Redesigning a minibinder against ATP synthase subunit delta

The target is ATP synthase subunit delta from Thiotrichaceae: MELATLARPYAEALFELAVETDNLTQWSNLIEFLSVVTSSPELEEITRNPQVDKETLLKFLWELCQEGCCQQTELSAEFEKQAENLIQTLVENDRLLAVAEIAKQYELLKAKQEAYVSVEVTSTYAVRAPQKAELIKMLEKRYGKKVNVNITIDRSLMGGWLIRANDQLIDLSVRGRLENMAVELQG

The starting binder is: SESRYRLSVRFFSLLREFMKKFRRAAAELRREAGGMSPEELRRAYRRIFARFLRELLRELAELLRRNQ

In silico complex, binder last:
Amino acid sequence: MELATLARPYAEALFELAVETDNLTQWSNLIEFLSVVTSSPELEEITRNPQVDKETLLKFLWELCQEGCCQQTELSAEFEKQAENLIQTLVENDRLLAVAEIAKQYELLKAKQEAYVSVEVTSTYAVRAPQKAELIKMLEKRYGKKVNVNITIDRSLMGGWLIRANDQLIDLSVRGRLENMAVELQG
Amino acid sequence: SESRYRLSVRFFSLLREFMKKFRRAAAELRREAGGMSPEELRRAYRRIFARFLRELLRELAELLRRNQ
């Protein structure tokens, strides 16, 4: 059975939990840390040794995570309980070998969720819901990604839009057109 | 079972020594971190932790081999 197949239900369940609890970054840090630890040949040797029972292994991994990943940020008791439960489930089901693949699949899901371009739109006038929807659609075509649109009002634009994204400015305002005309006439 | 208990005690003794060494190195890094960006500091912590982790896991694996 392939590691990708074994990993998929864990990665999907973890991602859904991270979205539901708004902990995408915290879970990313934890699962990446576990991936580094569990990829060690020495840890594989440790987990195979019959003198190391599953309770000892769980306690060891959890204490290591608390020191290496969780100590620098105060995390909720709920997150810590969920993290310990995840580690327990992985140990009990002999899935530590799949953790690297779980992390890989989790990060792909997280990247899809976070594949947004932040767009600041300055409008001369208030933007109604149908206009906002059409603006979002246009911006998504332009950037090939989903967009997070923040709209502010500036009547000095004299009409049109000012769009700022990815250090790029697109000036579709009447003010901008008049300023460009003034520069060209001064030539 | 008594042998397993003694092994567990030594196992976690090594873990606690690792934590102490890492905390000491991390504190020194923070004290000497003037001029580092937050991202640079995080990368430095990760490098230190990875080094100590590799040493810990190697020592634990050897401990287990000697007690077989």
């Amino acid at each position: 059975m392939e590691l990708a197949t074994l990993a998929r239900p864990y990665a999907e369940a973890l991602f859904e939990l991270a979205v539901e609890t708004d902990n995408l970054t915290q879970w990313s840090n934890l699962i990446e840390f576990l991936s580094v630890v569990t990829s060690s040949p020495e840890l594989e040797e440790i987990t195979r040794n019959p003198q190391v029972d599953k309770e000892t292994l769980l306690k060891f991994l959890w204490e290591l995570c608390q020191e290496g990943c969780c100590q620098q940020t105060e995390l909720s008791a709920e997150f810590e309980k969920q993290a310990e439960n995840l580690i327990q489930t992985l140990v009990e089901n002999d899935r530590l070998l799949a953790v690297a693949e779980i992390a890989k699949q989790y990060e792909l899901l997280k990247a899809k969720q976070e594949a947004y371009v932040s767009v600041e739109v300055t409008s001369t006038y208030a933007v109604r819901a149908p206009q906002k929807a059409e603006l979002i659609k246009m911006l998504e075509k332009r950037y090939g990604k989903k967009v997070n649109v923040n709209i502010t009002i500036d009547r000095s634009l004299m009409g049109g839009w000012l769009i700022r994204a990815n250090d790029q400015l697109i000036d579709l305002s009447v003010r901008g057109r008049l300023e460009n005309m003034a520069v060209e006439l001064q030539g | 079972s008594e042998s397993r208990y003694r092994l567990s005690v030594r196992f976690f003794s090594l873990l606690r020594e690792f934590m102490k060494k890492f905390r000491r190195a991390a504190a020194e890094l923070r004290r000497e971190a003037g001029g580092m960006s937050p991202e640079e500091l995080r990368r430095a912590y990760r490098r230190i932790f990875a080094r100590f982790l590799r040493e810990l896991l190697r020592e634990l694996a050897e401990l287990l081999r000697r007690n077989q």

All structures and binding effects here are computed, not measured.

Q: Binder Arg4 grazes target Pro50 and Gln51, and binder Gln68 grazes target Asn49 and Gln51. Is the target bound less tightly after changing arginine 4 to histidine and glutamine 68 to alanine?

A: No, predicted binding is about equally tight, so the starting binder remains the working design. His4 hydrogen-bonds to target Asp53 and Ala68 brushes Gln51, with no clear net benefit.

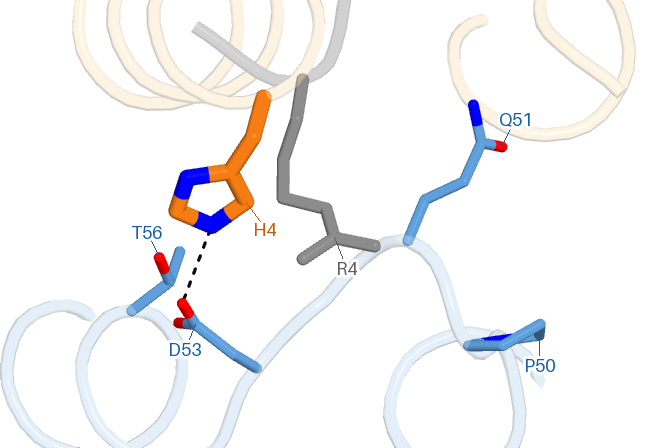
Arginine 4 to histidine, with the old side chain gray, the new one orange, and target Pro50, Gln51, Asp53 and Thr56 blue. Only one of the repeated predictions is pictured each time, with dashes for its possible hydrogen bonds; the description keeps to bonds found in a majority of the models.

Q: Binder Leu56, in the second helix, rests against target Phe60. Does leucine 56 to tyrosine weaken or strengthen the grip?

A: It weakens the modelled grip and is dropped. Tyr56 still meets Phe60, but its larger ring and polar hydroxyl may fit this greasy spot poorly.

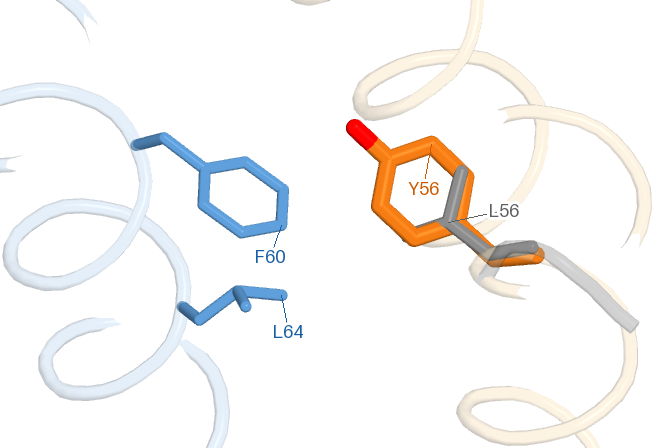
Leucine 56 to tyrosine, beside target Phe60 and Leu64.

Q: Binder Leu57 touches target Glu42 and Phe60, while binder Arg65 forms a salt bridge with target Glu45. Following leucine 57 to isoleucine and arginine 65 to lysine, how does the candidate compare with the working design?

A: It is predicted to bind worse and is set aside. Ile57 trades Phe60 for target Leu43, and Lys65, though still positive, loses the bridge. Either loss could be responsible.

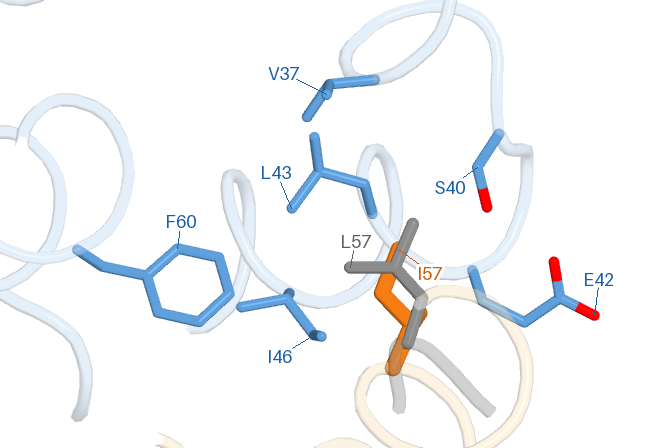
Leucine 57 to isoleucine, near target Glu42, Leu43 and Phe60.

Q: Binder Leu60 lies against target Ile46 and Phe60. Is leucine 60 to valine a neutral change?

A: Yes, by prediction, and leucine stays. The shorter valine reaches only Ile46, but new contacts from binder Leu15 to target Leu64 and binder Phe22 to target Glu67 may compensate.

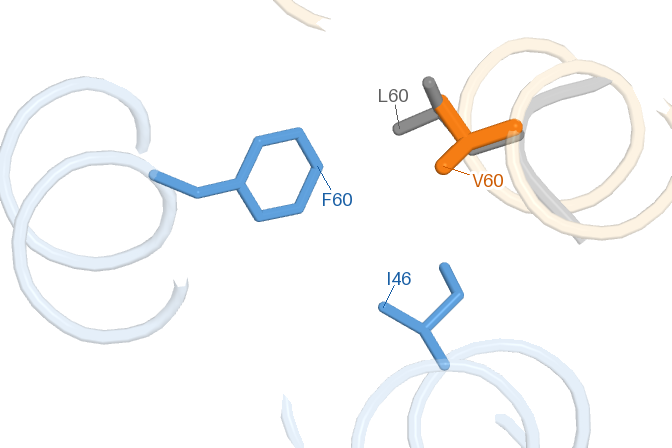
Leucine 60 to valine, beside target Ile46 and Phe60.

Q: Binder Leu7, early in the first helix, leans on Gln51 in a target loop. Does leucine 7 to isoleucine loosen the hold?

A: No, the computed hold is tighter, and this becomes the working design. Ile7 only skims Gln51 and Val52. Binder Arg4 gains target Gln51 and binder Leu15 gains target Leu64, while binder Leu53 loses target Val37 and binder Asn67 loses its backbone hydrogen bond with Gln51. These mixed shifts do not explain the improvement.

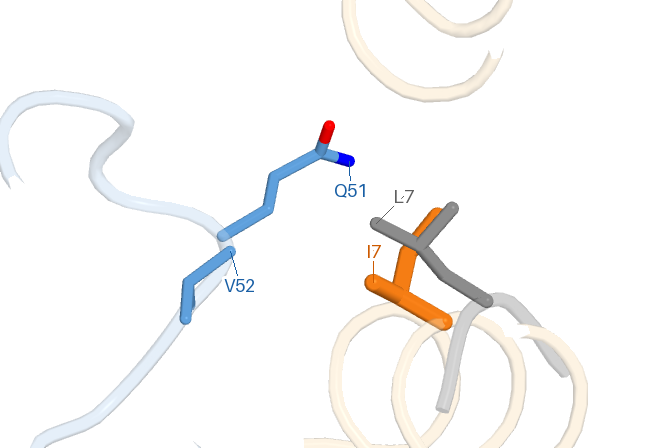
Leucine 7 to isoleucine, beside target Gln51 and Val52.

Q: Binder Leu15 touches target Phe60, Glu63 and Leu64, and binder Leu57 touches target Glu42 and Phe60. Do leucine 15 to tyrosine and leucine 57 to methionine strengthen or weaken the grip?

A: Together they weaken the predicted grip, so both leucines stay. Both new residues keep the old partners and Met57 adds target Leu43, but binder Phe11 loses target Val52. Crowding around Phe60 is plausible, though neither change can be blamed individually.

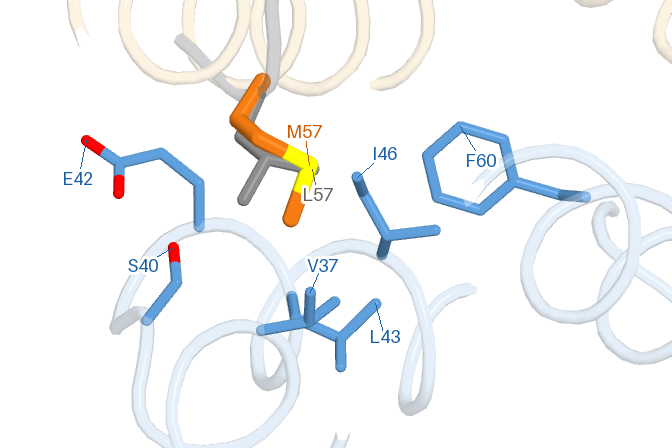
Leucine 57 to methionine, near target Glu42, Leu43 and Phe60.

Q: Binder Arg42 and Tyr45, early in the second helix, have no lasting hold on the target. After arginine 42 to alanine and tyrosine 45 to isoleucine, how does binding compare?

A: It is predicted to be better, and both changes join the working design. Ala42 remains free and Ile45 brushes target Gln72, while binder Phe18 and Phe22 gain target Leu64 and Glu67 respectively. Smaller side chains may let this end settle closer, but the credit cannot be divided.

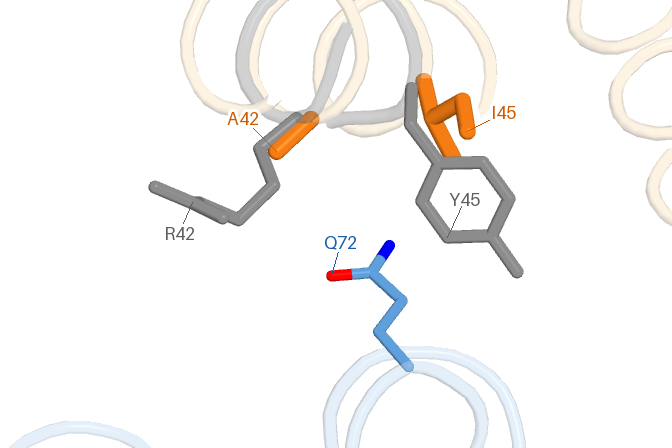
Tyrosine 45 to isoleucine and arginine 42 to alanine, near target Gln72, with the old binder laid onto the new pose.

Q: Binder Met19, in the first helix, lies against target Glu63 and Glu67. Is methionine 19 to histidine neutral for binding?

A: Yes, it is computed to be neutral and is not kept. His19 hydrogen-bonds to Glu67, but both it and binder Phe12 lose Glu63, so gains and losses may cancel.

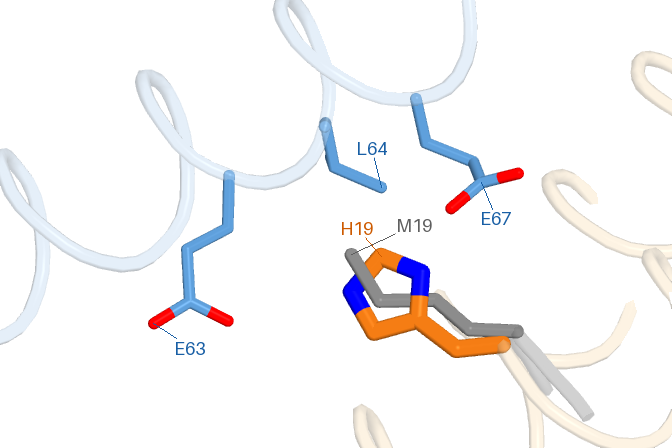
Methionine 19 to histidine, near target Glu63, Leu64 and Glu67.

Q: Binder Arg65, late in the second helix, pairs with target Glu45. Is the target held less tightly after arginine 65 to methionine?

A: Yes, less tightly in the model, so arginine stays. Uncharged methionine cannot form the salt bridge and finds no other partner. Binder Phe22 and Arg23 also lose contact with target Glu67, as does binder Arg58 with target Glu42. Since lysine also missed Glu45, arginine's reach and broad charged tip probably both matter.

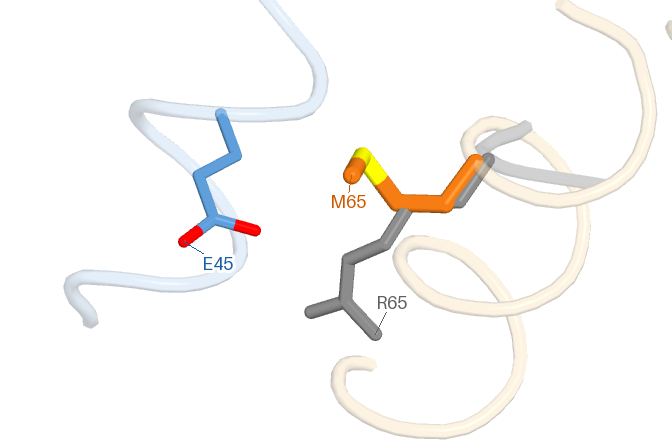
Arginine 65 to methionine, beside target Glu45.

Q: Binder Met19 still lies against target Glu63 and Glu67. Does methionine 19 to lysine weaken or strengthen the grip?

A: It strengthens the predicted grip and enters the working design. Lys19 forms a salt bridge with Glu63 while staying against Glu67. This acidic patch seems to reward a full positive charge, which methionine lacks and histidine usually does too.

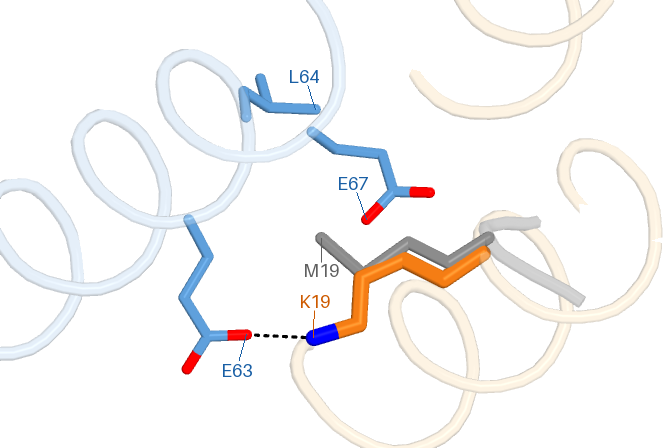
Methionine 19 to lysine, near target Glu63, Leu64 and Glu67.

Q: Binder Phe12 covers target Thr56, Lys59, Phe60 and Glu63, and binder Phe22 meets target Glu67 and Gln71. Following phenylalanine 12 to isoleucine and phenylalanine 22 to leucine, how does the candidate compare?

A: It is predicted to bind far worse and is discarded. Ile12 retains only Lys59, and Leu22 scarcely reaches its partners. The smaller side chains probably cannot cover what the flat rings did, though each change's share is unknown.

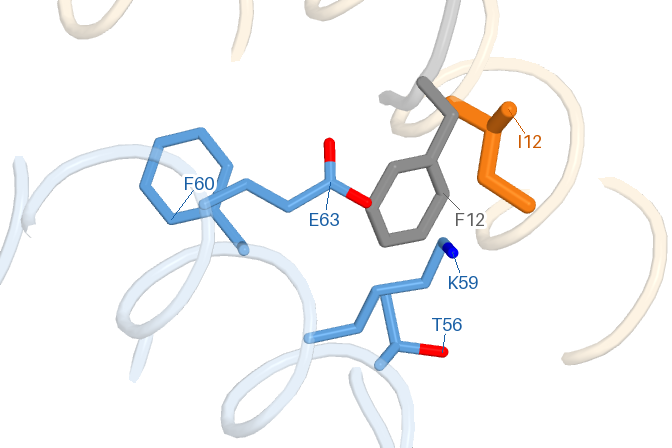
Phenylalanine 12 to isoleucine, near target Thr56, Lys59, Phe60 and Glu63.

Q: Binder Arg46, in the second helix, has no stable partner on the target. Is arginine 46 to histidine neutral?

A: No, it is predicted to be beneficial and is carried into the working design. His46 settles against target Glu32 and Phe33. A compact ring likely nestles beside Phe33 more readily than a long, flexible arginine.

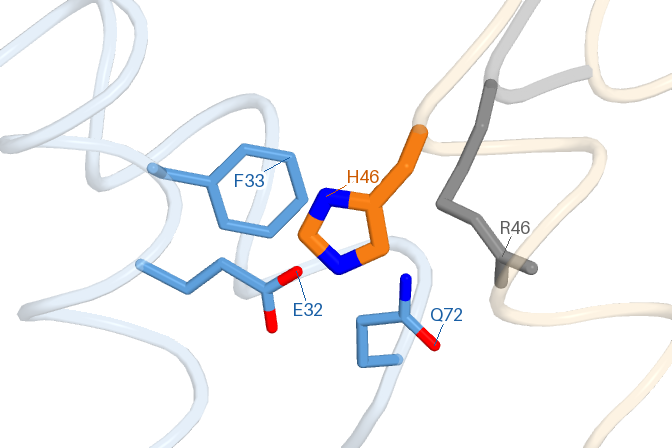
Arginine 46 to histidine, near target Glu32, Phe33 and Gln72.

Q: Binder Ala61 touches target Glu42. Does alanine 61 to leucine loosen binding?

A: No, modelled binding is about as tight, and alanine stays. Leu61 also reaches target Glu45 and Ile46, but a greasy side chain may gain little on this largely acidic edge.

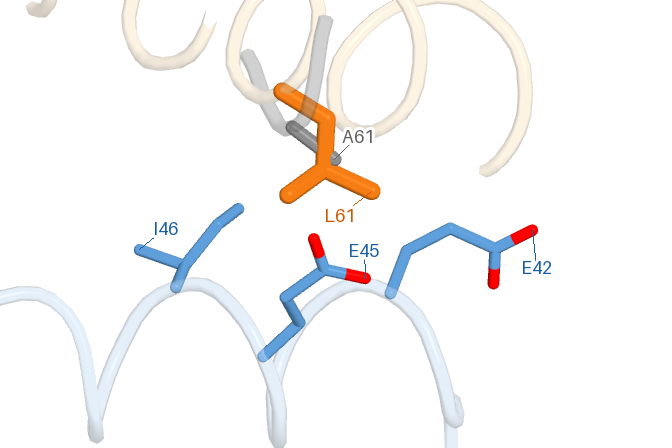
Alanine 61 to leucine, beside target Glu42, Glu45 and Ile46.

Q: Binder Glu55, midway along the second helix, does not engage the target. Does glutamate 55 to isoleucine strengthen or weaken the grip?

A: Neither: the expected grip is essentially unchanged, and glutamate stays. Ile55 also finds no partner, so the position probably lies outside the interface.

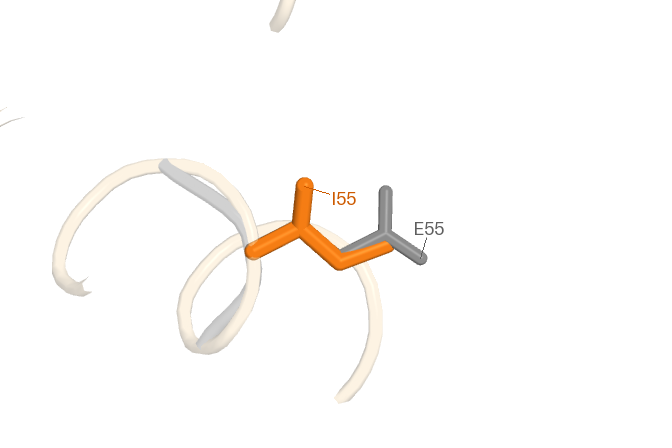
Glutamate 55 to isoleucine, with no target residue close enough to be drawn.

Q: Binder Arg4 now hydrogen-bonds to the backbone of target Pro50 and touches Gln51, while binder Arg10 has no regular partner. After arginine 4 to histidine and arginine 10 to glutamate, how does binding compare?

A: It is predicted to be comparable, and neither change is adopted. His4 reproduces arginine's contacts and Glu10 stays clear of the target, which may explain the tolerance.

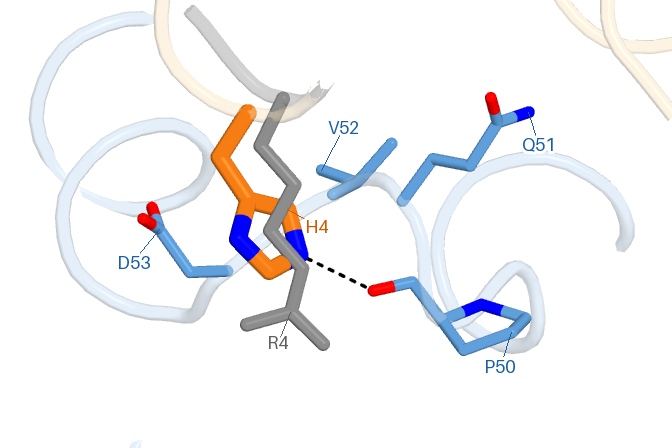
Arginine 4 to histidine, near target Pro50, Gln51, Val52 and Asp53.

Q: Binder Leu60 still rests on target Ile46 and Phe60. Is leucine 60 to valine neutral in the present working design?

A: Yes, the prediction is neutral again, and leucine remains. Valine keeps both partners this time, suggesting that either hydrophobic side chain suffices.

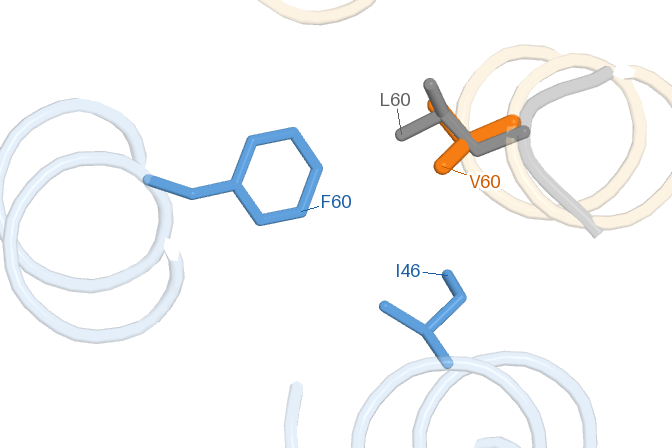
Leucine 60 to valine in the updated binder, beside target Ile46 and Phe60.

The best design carries Ile7, Lys19, Ala42, Ile45 and His46, and is predicted to bind far better than the starting binder, with a confidently modelled interface: SESRYRISVRFFSLLREFKKKFRRAAAELRREAGGMSPEELARAIHRIFARFLRELLRELAELLRRNQ

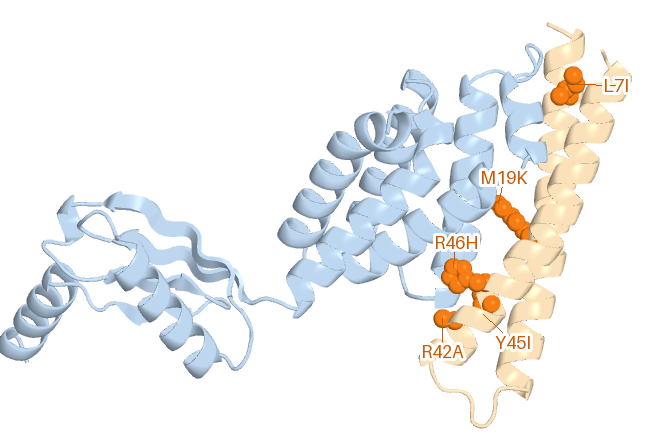
The final complex, with the target pale blue, the binder pale orange, and side chains that differ from the start as orange spheres.

The predictions favor a hydrophobic center over target Ile46, Phe60 and Leu64, covered by binder Phe11, Phe12, Leu15, Leu56, Leu57 and Leu60, with valine tolerated at 60. Toward target Phe33, binder Phe49 is joined by a compact ring, His46. Isoleucine is preferred at binder position 7, and the Ala42 and Ile45 pair over its bulkier predecessors.

Along the acidic rim, they favor positive side chains that reach their partners: binder Lys19 to target Glu63, Arg23 to Glu67, and Arg65 to Glu45. They argue against removing the Arg65 bridge, placing tyrosine at binder position 56, replacing Leu15 and Leu57 together with tyrosine and methionine, and above all shrinking Phe12 and Phe22 together.